Engineer: The target is a magnesium transporter MgtE intracellular domain-containing protein from Thioalkalivibrio: MNQLYAGTGTPAHYSAHEAVTAAPILWRDERPDAAFEVVRRALRSGEAGTGRLRLMQLTGSVQADVMRQLPLEDAAHLARGLSNYALATICERLPASTARPILRSLPDFKRQGVEMILAHRRNL

The starting minibinder is: MSEEEKKKVYKKYIRLIEDAGDMPPSEAPSYFPFLVKVMKKEGVDPEEFKKLLKEIIKEEKKILR

The two are predicted to dock like this:
């Protein structure tokens, strides 16, 4: 329920309620993480761009949960295509043991950019 | 600091500023002062760096013309 875009009438990033209500209620069961499966499936079909889009539609805590559950290779693949600010936000919610390997997998300039954003936020 | 190290540090800060183009507007007012603070800690003269940055912007305008 991110209200940032409510006043513009542009729901591209606002679909939390619709995503939850549009989730396949007919297919709903006791399985804990439909968000993880959607992202993983996109990656397995070679659609990393789709996977990133679906990831960014999630709340920050769910984004971090998805990135934590993915194999390192898959998480790194998603991370390489995220903006530095999106990746920094996810990394803030990850344990260091998860975030460090992802950041190490990045080109030096991208890693340095994300790390500077994180350092800035820690000083706020 | 050697000239090679100095060039490497300048390049880092140039890239950090270029990357900030995607910055959320709520973070911009505090980010650039923070960069200057970190830059000073690394021994970079902010006034010298500003001159270099102005030259880079001038060259980019020539290319995009």
């Amino acid at each position: 329920m991110n209200q940032l875009y409510a006043g513009t009438g542009t729901p591209a990033h606002y679909s939390a309620h619709e995503a939850v209500t549009a989730a396949p209620i007919l297919w709903r069961d006791e399985r804990p993480d439909a968000a993880f499966e959607v992202v993983r499936r996109a990656l397995r079909s070679g659609e990393a761009g789709t996977g990133r889009l679906r990831l960014m539609q999630l709340t920050g805590s769910v984004q971090a949960d998805v990135m934590r559950q993915l194999p390192l290779e898959d998480a790194a693949h998603l991370a390489r295509g995220l903006s530095n600010y999106a990746l920094a936000t996810i990394c803030e919610r990850l344990p260091a043991s998860t975030a460090r390997p992802i950041l190490r997998s990045l080109p030096d300039f991208k890693r340095q950019g994300v790390e500077m954003i994180l350092a800035h936020r820690r000083n706020l | 600091m050697s000239e090679e190290e100095k060039k490497k540090v300048y390049k880092k800060y140039i890239r950090l500023i270029e990357d900030a183009g995607d910055m959320p507007p709520s973070e911009a007012p505090s980010y650039f002062p923070f960069l200057v603070k970190v830059m000073k800690k690394e021994g970079v003269d902010p006034e010298e760096f500003k001159k270099l940055l102005k030259e880079i912007i001038k060259e980019e305008k020539k290319i995009l013309r």

How does it sit?

Analyst: All structures and binding effects here are computed, with outcomes judged from predicted interfaces rather than measured. On the binder's first helix, Lys12, Arg15 and Leu16 meet target Gln112, Phe109 and Met116 respectively, while Asp19 hydrogen-bonds to target Asn84. Binder loop residues Met23 and Pro24 rest against target Tyr85. On the second helix, Glu27 forms a salt bridge with target Arg121, Ser30 hydrogen-bonds to target His120, and Tyr31, Phe34, Leu35 and Val38 gather around target Met116.

Engineer: Each step builds on the best design so far, the parent. What does F34A do?

Analyst: It ranks lower. Phe34 spans target Met116, Ala119, His120 and Asn123, a stretch that alanine's methyl group probably cannot cover. The variant has no reliable placement, so its new contacts are unknown.

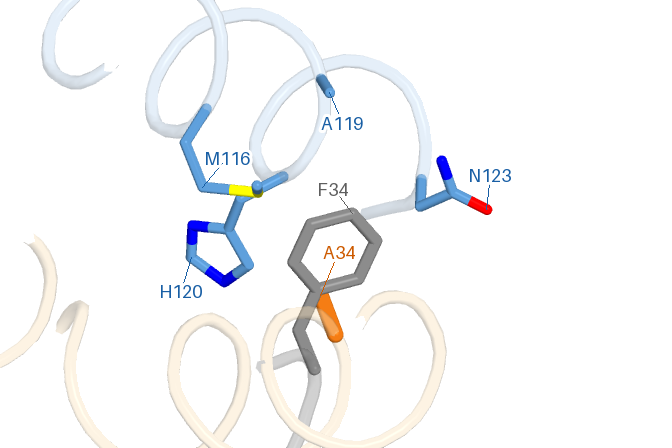
F34A on the parent's pose, with the old side chain gray, the new one orange, and target Met116, Ala119, His120 and Asn123 blue. Dashes in these pictures mark polar contacts in a single prediction; the text follows the consensus of the predictions, so the two can differ.

Engineer: What about D22P/L35A/V36A?

Analyst: That underperforms in silico, and its docking is uncertain. In the parent, Asp22 grazes target Tyr85, Leu35 leans on target Met116, and Val36 has no lasting contact. Trimming Leu35 may weaken the hydrophobic packing, but the three effects cannot be separated.

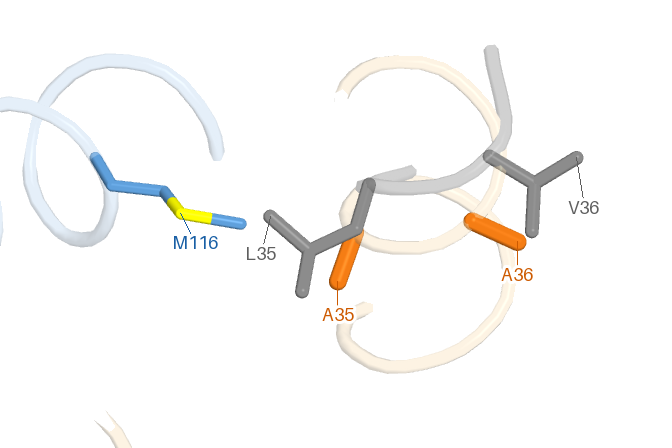
L35A and V36A, shown with target Met116.

Engineer: And K12E, on the first helix?

Analyst: It is expected to be a weaker binder, with no dependable pose. Lys12 lies against target Gln112. Glutamate is shorter and oppositely charged, so either reach or electrostatics could be responsible.

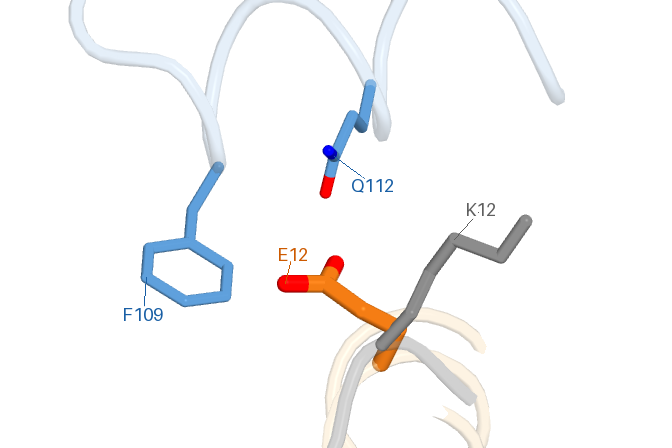
K12E on the parent's pose, with target Phe109 and Gln112.

Engineer: How does K11Y/M23L/F34Y fare?

Analyst: It ranks lower and cannot be placed with confidence. Lys11 has no regular target partner. Branched leucine may fit target Tyr85 less well than flexible Met23, or the hydroxyl added to Phe34 may sit poorly near target Met116 and Ala119.

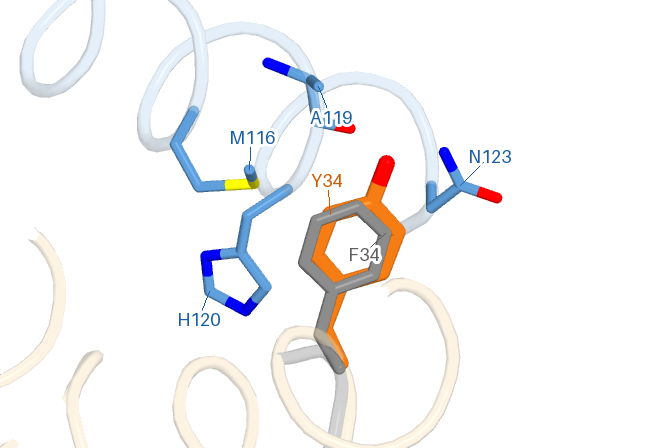
F34Y on the parent's pose, with target Met116, Ala119, His120 and Asn123.

Engineer: What happens with Y31L?

Analyst: The design underperforms in silico. Tyr31 lies against target Met116 and His120. Leucine keeps hydrophobic character but lacks the flat ring and hydroxyl, either of which could matter. Its own contacts are unresolved.

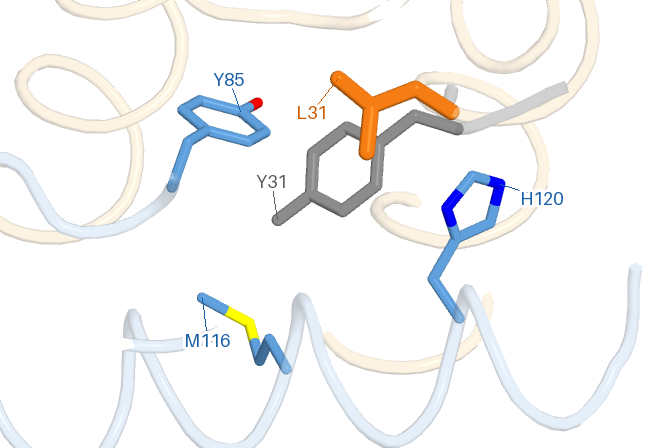
Y31L, with target Tyr85, Met116 and His120.

Engineer: And I14K/Y31F/V44L?

Analyst: This also ranks lower, without a trustworthy pose. Phenylalanine keeps the ring that meets target Met116 and His120, hinting that Tyr31's hydroxyl is useful. However, Ile14 and Val44 lie outside the interface, and replacing them could disturb the binder's own fold.

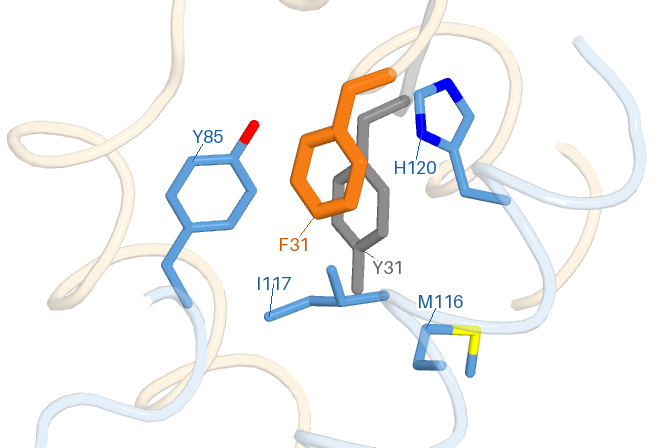
Y31F, with target Tyr85, Met116, Ile117 and His120.

Engineer: What does K12V/E27F/L35M give?

Analyst: A weaker binder is expected, and its position is unclear. Phenylalanine cannot reproduce Glu27's salt bridge to target Arg121, which is one plausible cost. The side chains meeting target Gln112 and Met116 change too, so the cause stays open.

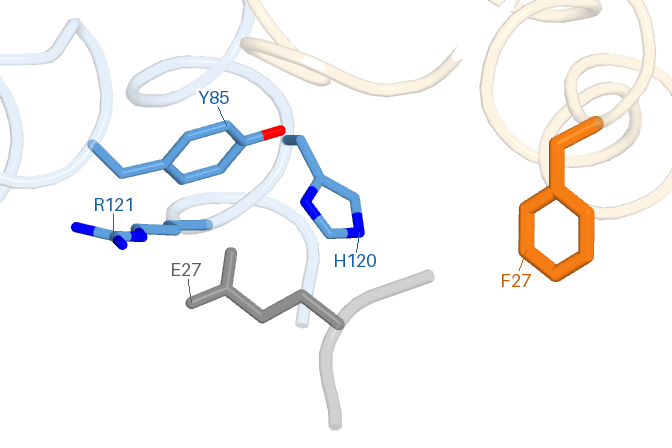
E27F on the parent's pose, with target Tyr85, His120 and Arg121.

Engineer: How about K11L/R15N/K37R?

Analyst: It ranks about level, so the starting design remains the parent. Leu11 gains contact with target Phe109, and Asn15 touches that ring as Arg15 does. Arg37 gives up Lys37's faint contact with target Asn123. An added hydrophobic contact evidently need not improve the whole design.

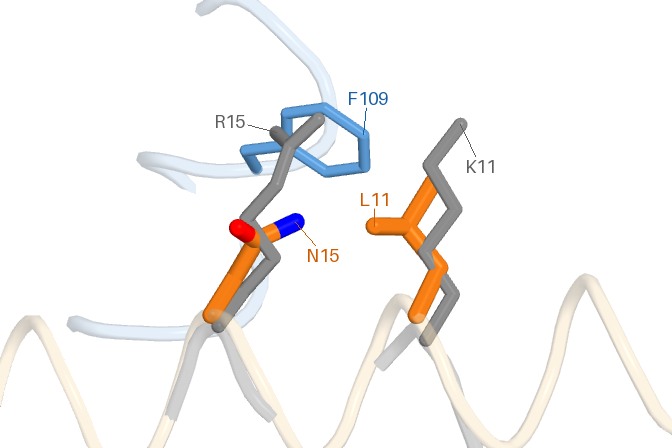
R15N and K11L, with target Phe109.

Engineer: And K11Y/K12L/L35I?

Analyst: That underperforms in silico, leaving no clear binding mode. Lys12, beside target Gln112, loses its charge, while isoleucine shifts the branch point of a side chain facing target Met116. Every replacement of Lys12 so far accompanies a decline, though only K12E isolates the position.

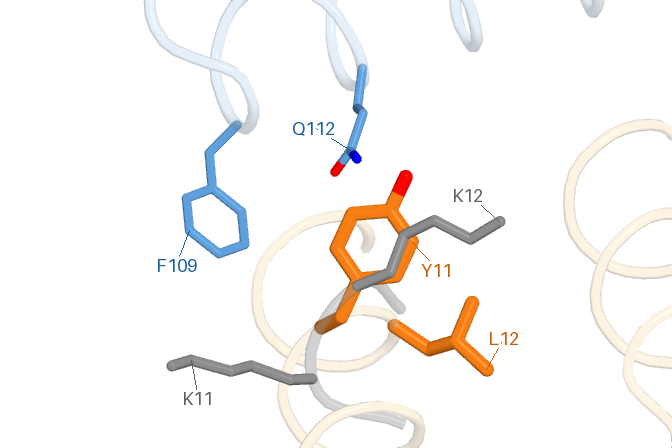
K12L and K11Y on the parent's pose, with target Phe109 and Gln112.

Engineer: What comes of D22P/V36A/K51E?

Analyst: It ranks higher and becomes the parent. Pro22 only brushes target Tyr85, as aspartate does, and the other two positions stay off the interface. Yet the pose shifts: binder Asp19 and Ala20 form backbone-to-backbone hydrogen bonds with target Asn84 and Tyr85, and Lys12 reaches target Phe109. Binder Tyr31 leaves target Met116, and Phe34 leaves target Asn123.

Proline may stiffen the loop in a useful shape, though nothing isolates it. The contrast with D22P/L35A/V36A suggests that L35A hurts, K51E helps, or both.

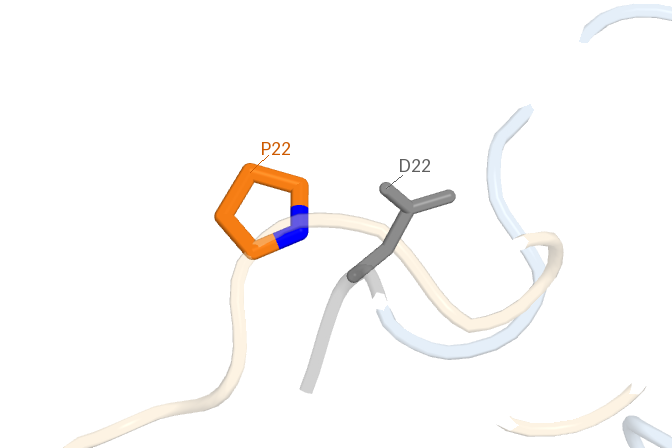
D22P, with no target residue near enough to draw.

Engineer: From that parent, what does A20I/P24N/E27Q do?

Analyst: It ranks far lower, with no credible placement. Ala20 and Pro24 nestle against target Tyr85, where bulky isoleucine could crowd the backbone hydrogen bond and polar asparagine could pack poorly. Glutamine also removes the charge that pairs Glu27 with target Arg121.

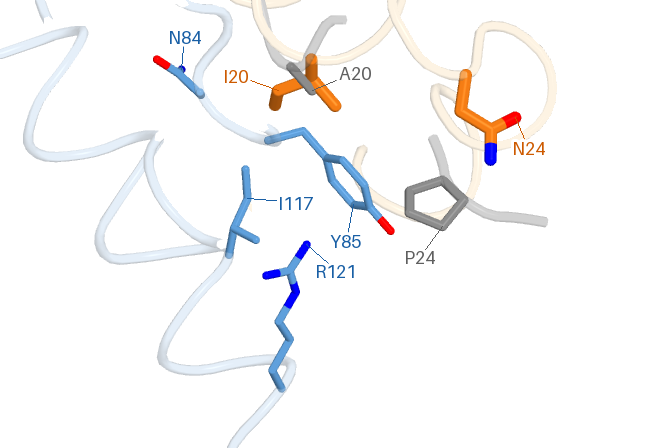
A20I and P24N, with target Asn84, Tyr85, Ile117 and Arg121.

Engineer: And L16F, on the first helix?

Analyst: It outperforms the parent in silico by a wide margin and is carried forward. In the parent, Leu16 touches only target Phe109, whereas Phe16 reaches Phe109, Gln112, Gly113 and Met116. Glycine has no side chain, so it probably leaves a hollow on the target helix that the broad ring fills.

The pose adjusts as well. Binder Tyr13 and Tyr31 pick up target Met116, and Glu27 settles against target Tyr85, while Ala20 and Ser30 lose their packing against target Tyr85 and His120 respectively.

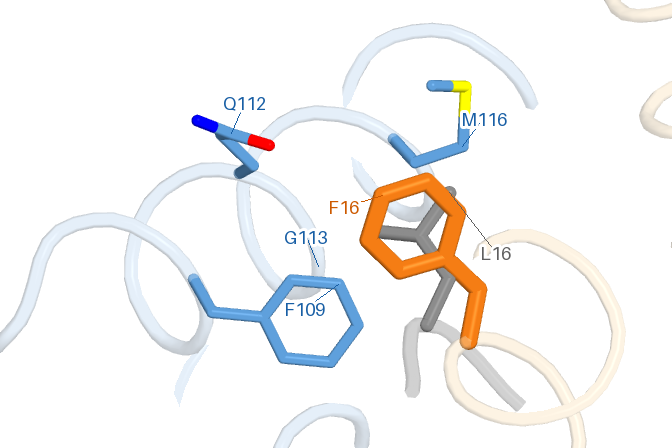
L16F, with the old binder laid onto the new pose beside target Phe109, Gln112, Gly113 and Met116.

Engineer: What about L35D/E47D/I57L?

Analyst: It is expected to be a much weaker binder, and its docking is unresolved. Aspartate puts a charge where Leu35 meets target Met116, and burying an unpaired charge is costly. That seems the likeliest cause, although the two third-helix replacements, off the interface, could contribute.

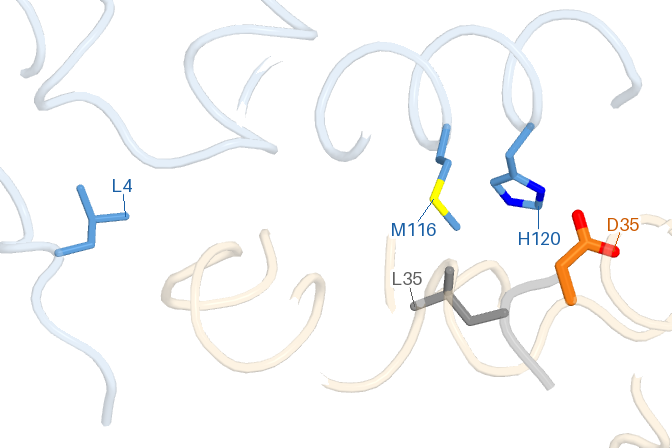
L35D, with target Leu4, Met116 and His120.

Engineer: How does K50A, on the third helix, compare?

Analyst: It ranks lower. Neither lysine nor alanine here holds a target contact, yet the binder shifts. Lys12 leaves target Phe109, Glu27 stops packing against target Tyr85, and Ala20 loses a backbone hydrogen bond to target Ser83 while regaining packing against Tyr85. The contacts do not explain why this replacement moves the pose.

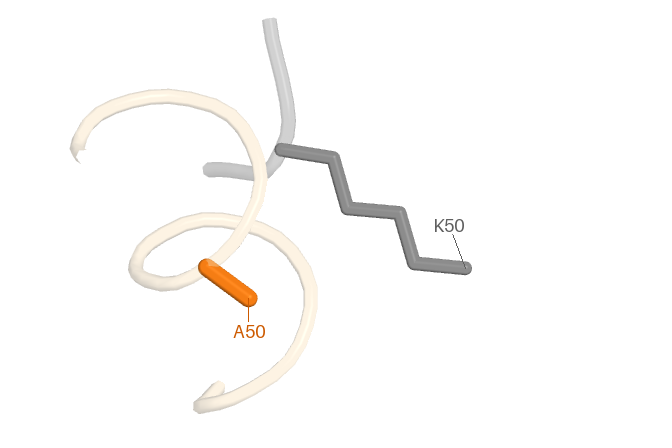
K50A, with the old binder laid onto the new pose and no target residue close enough to show.

Engineer: And P33K/L35V/I57E?

Analyst: This outperforms the parent in silico and takes its place. The pose shifts, Val35 only skims target Met116 where leucine packs against it, and positions 33 and 57 remain without steady partners. Direct contacts therefore offer little explanation. Removing proline may regularize the second helix, but no single replacement can take the credit.

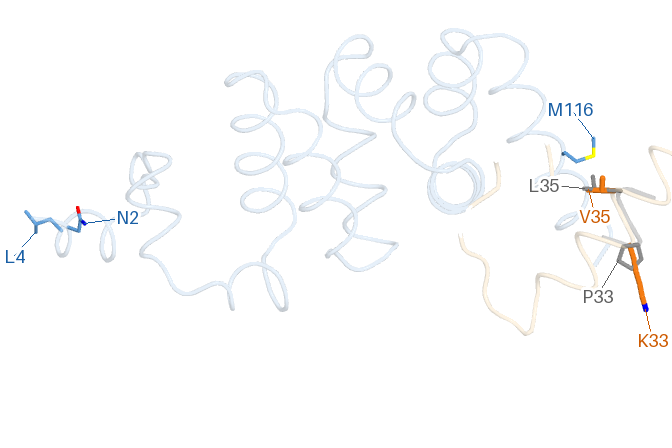
L35V and P33K, with target Asn2, Leu4 and Met116.

Engineer: What does F16W/M23D/E27I do?

Analyst: It ranks far lower, with no reliable pose. Tryptophan may be too large for Phe16's space over target Gly113. Aspartate puts a charge where Met23 covers target Tyr85, and isoleucine can make neither Glu27's hydrogen bond to that tyrosine nor its salt bridge to target Arg121. Any of these could matter.

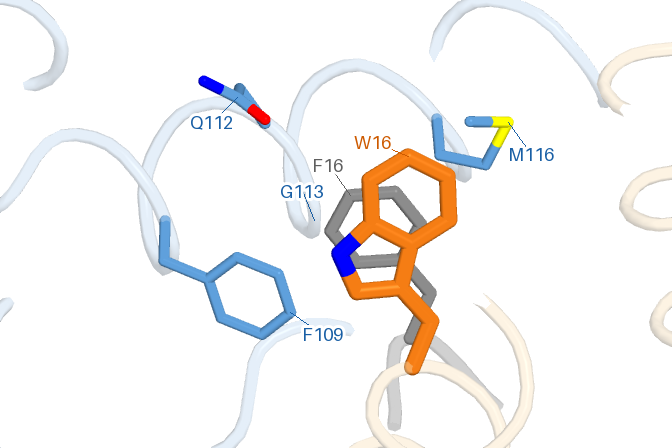
F16W on the parent's pose, with target Phe109, Gln112, Gly113 and Met116.

Engineer: How about E3K/P29K/K54A?

Analyst: The ranking is essentially unchanged, and the parent stays. None of these positions engages the target steadily, before or after. Removing a second-helix proline brings no evident gain in this combination.

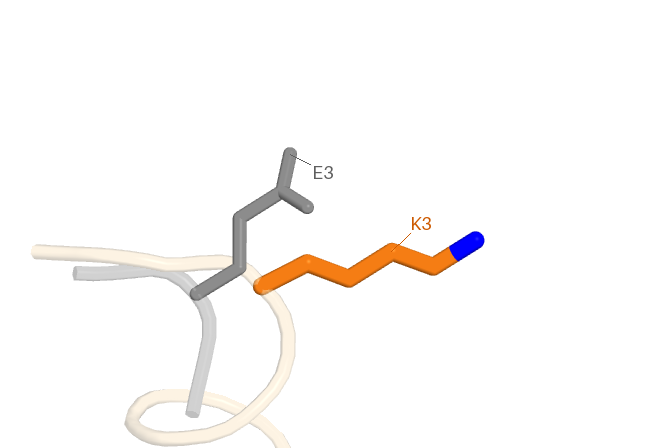
E3K, with no target residue within drawing range.

Engineer: And Y13F/M23T/F34I?

Analyst: It underperforms heavily in silico and has no well-defined placement. Tyr13 loses its hydroxyl beside target Met116, threonine offers less reach toward target Tyr85, and isoleucine replaces the ring lying between target Met116 and Asn123. The result fits the earlier evidence for Phe34, without singling it out.

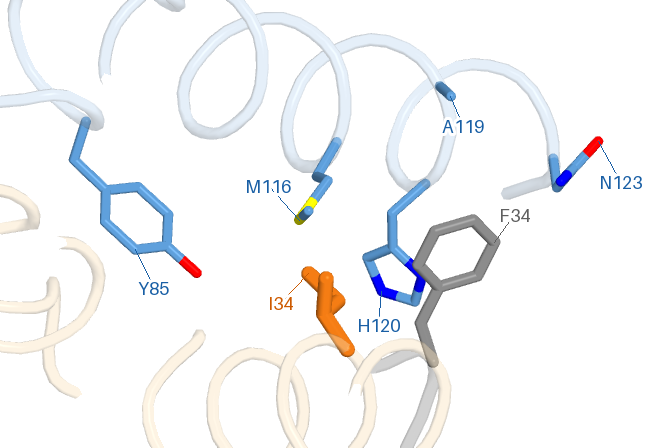
F34I, with target Tyr85, Met116, Ala119, His120 and Asn123.

Engineer: Which design comes out best overall?

Analyst: The one carrying L16F/D22P/P33K/L35V/V36A/K51E/I57E. It ranks far higher than the start and has a confidently predicted interface: MSEEEKKKVYKKYIRFIEDAGPMPPSEAPSYFKFVAKVMKKEGVDPEEFKELLKEIEKEEKKILR

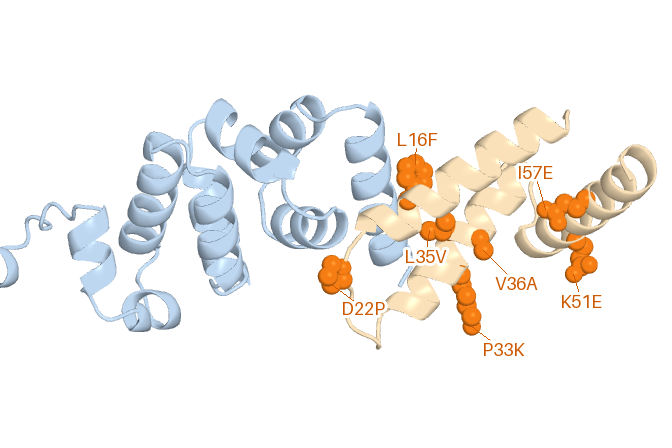
The final complex, with the target pale blue, the binder pale orange, and side chains that differ from the start as orange spheres.

Engineer: So what does this target want from a binder?

Analyst: The predictions favor aromatic side chains along the target helix from Phe109 to Asn123, centered on Met116. Single replacements support binder Phe16 over target Gly113, Tyr31 against target Met116, Ile117 and His120, and Phe34 across target Ala119 and its neighbors. Binder Tyr13 and Val38 complete that patch, while Lys12 and Arg15 flank target Phe109.

Around target Ser83, Asn84 and Tyr85, the favored design makes backbone hydrogen bonds through Asp19 and a small Ala20, with nonpolar packing from Met23 and Pro24. Its acidic Glu27 links target Tyr85 and Arg121. The evidence for these side chains comes from contacts and combined replacements, so it is less certain.

The predictions argue against swapping the rings at binder positions 31 and 34 for aliphatic groups, or reversing Lys12's charge. More tentatively, they disfavor tryptophan at 16, bulk at 20, a neutral residue at 27, and aspartate at 23 or 35. They also favor keeping Lys50 over alanine, so even positions outside the interface deserve care.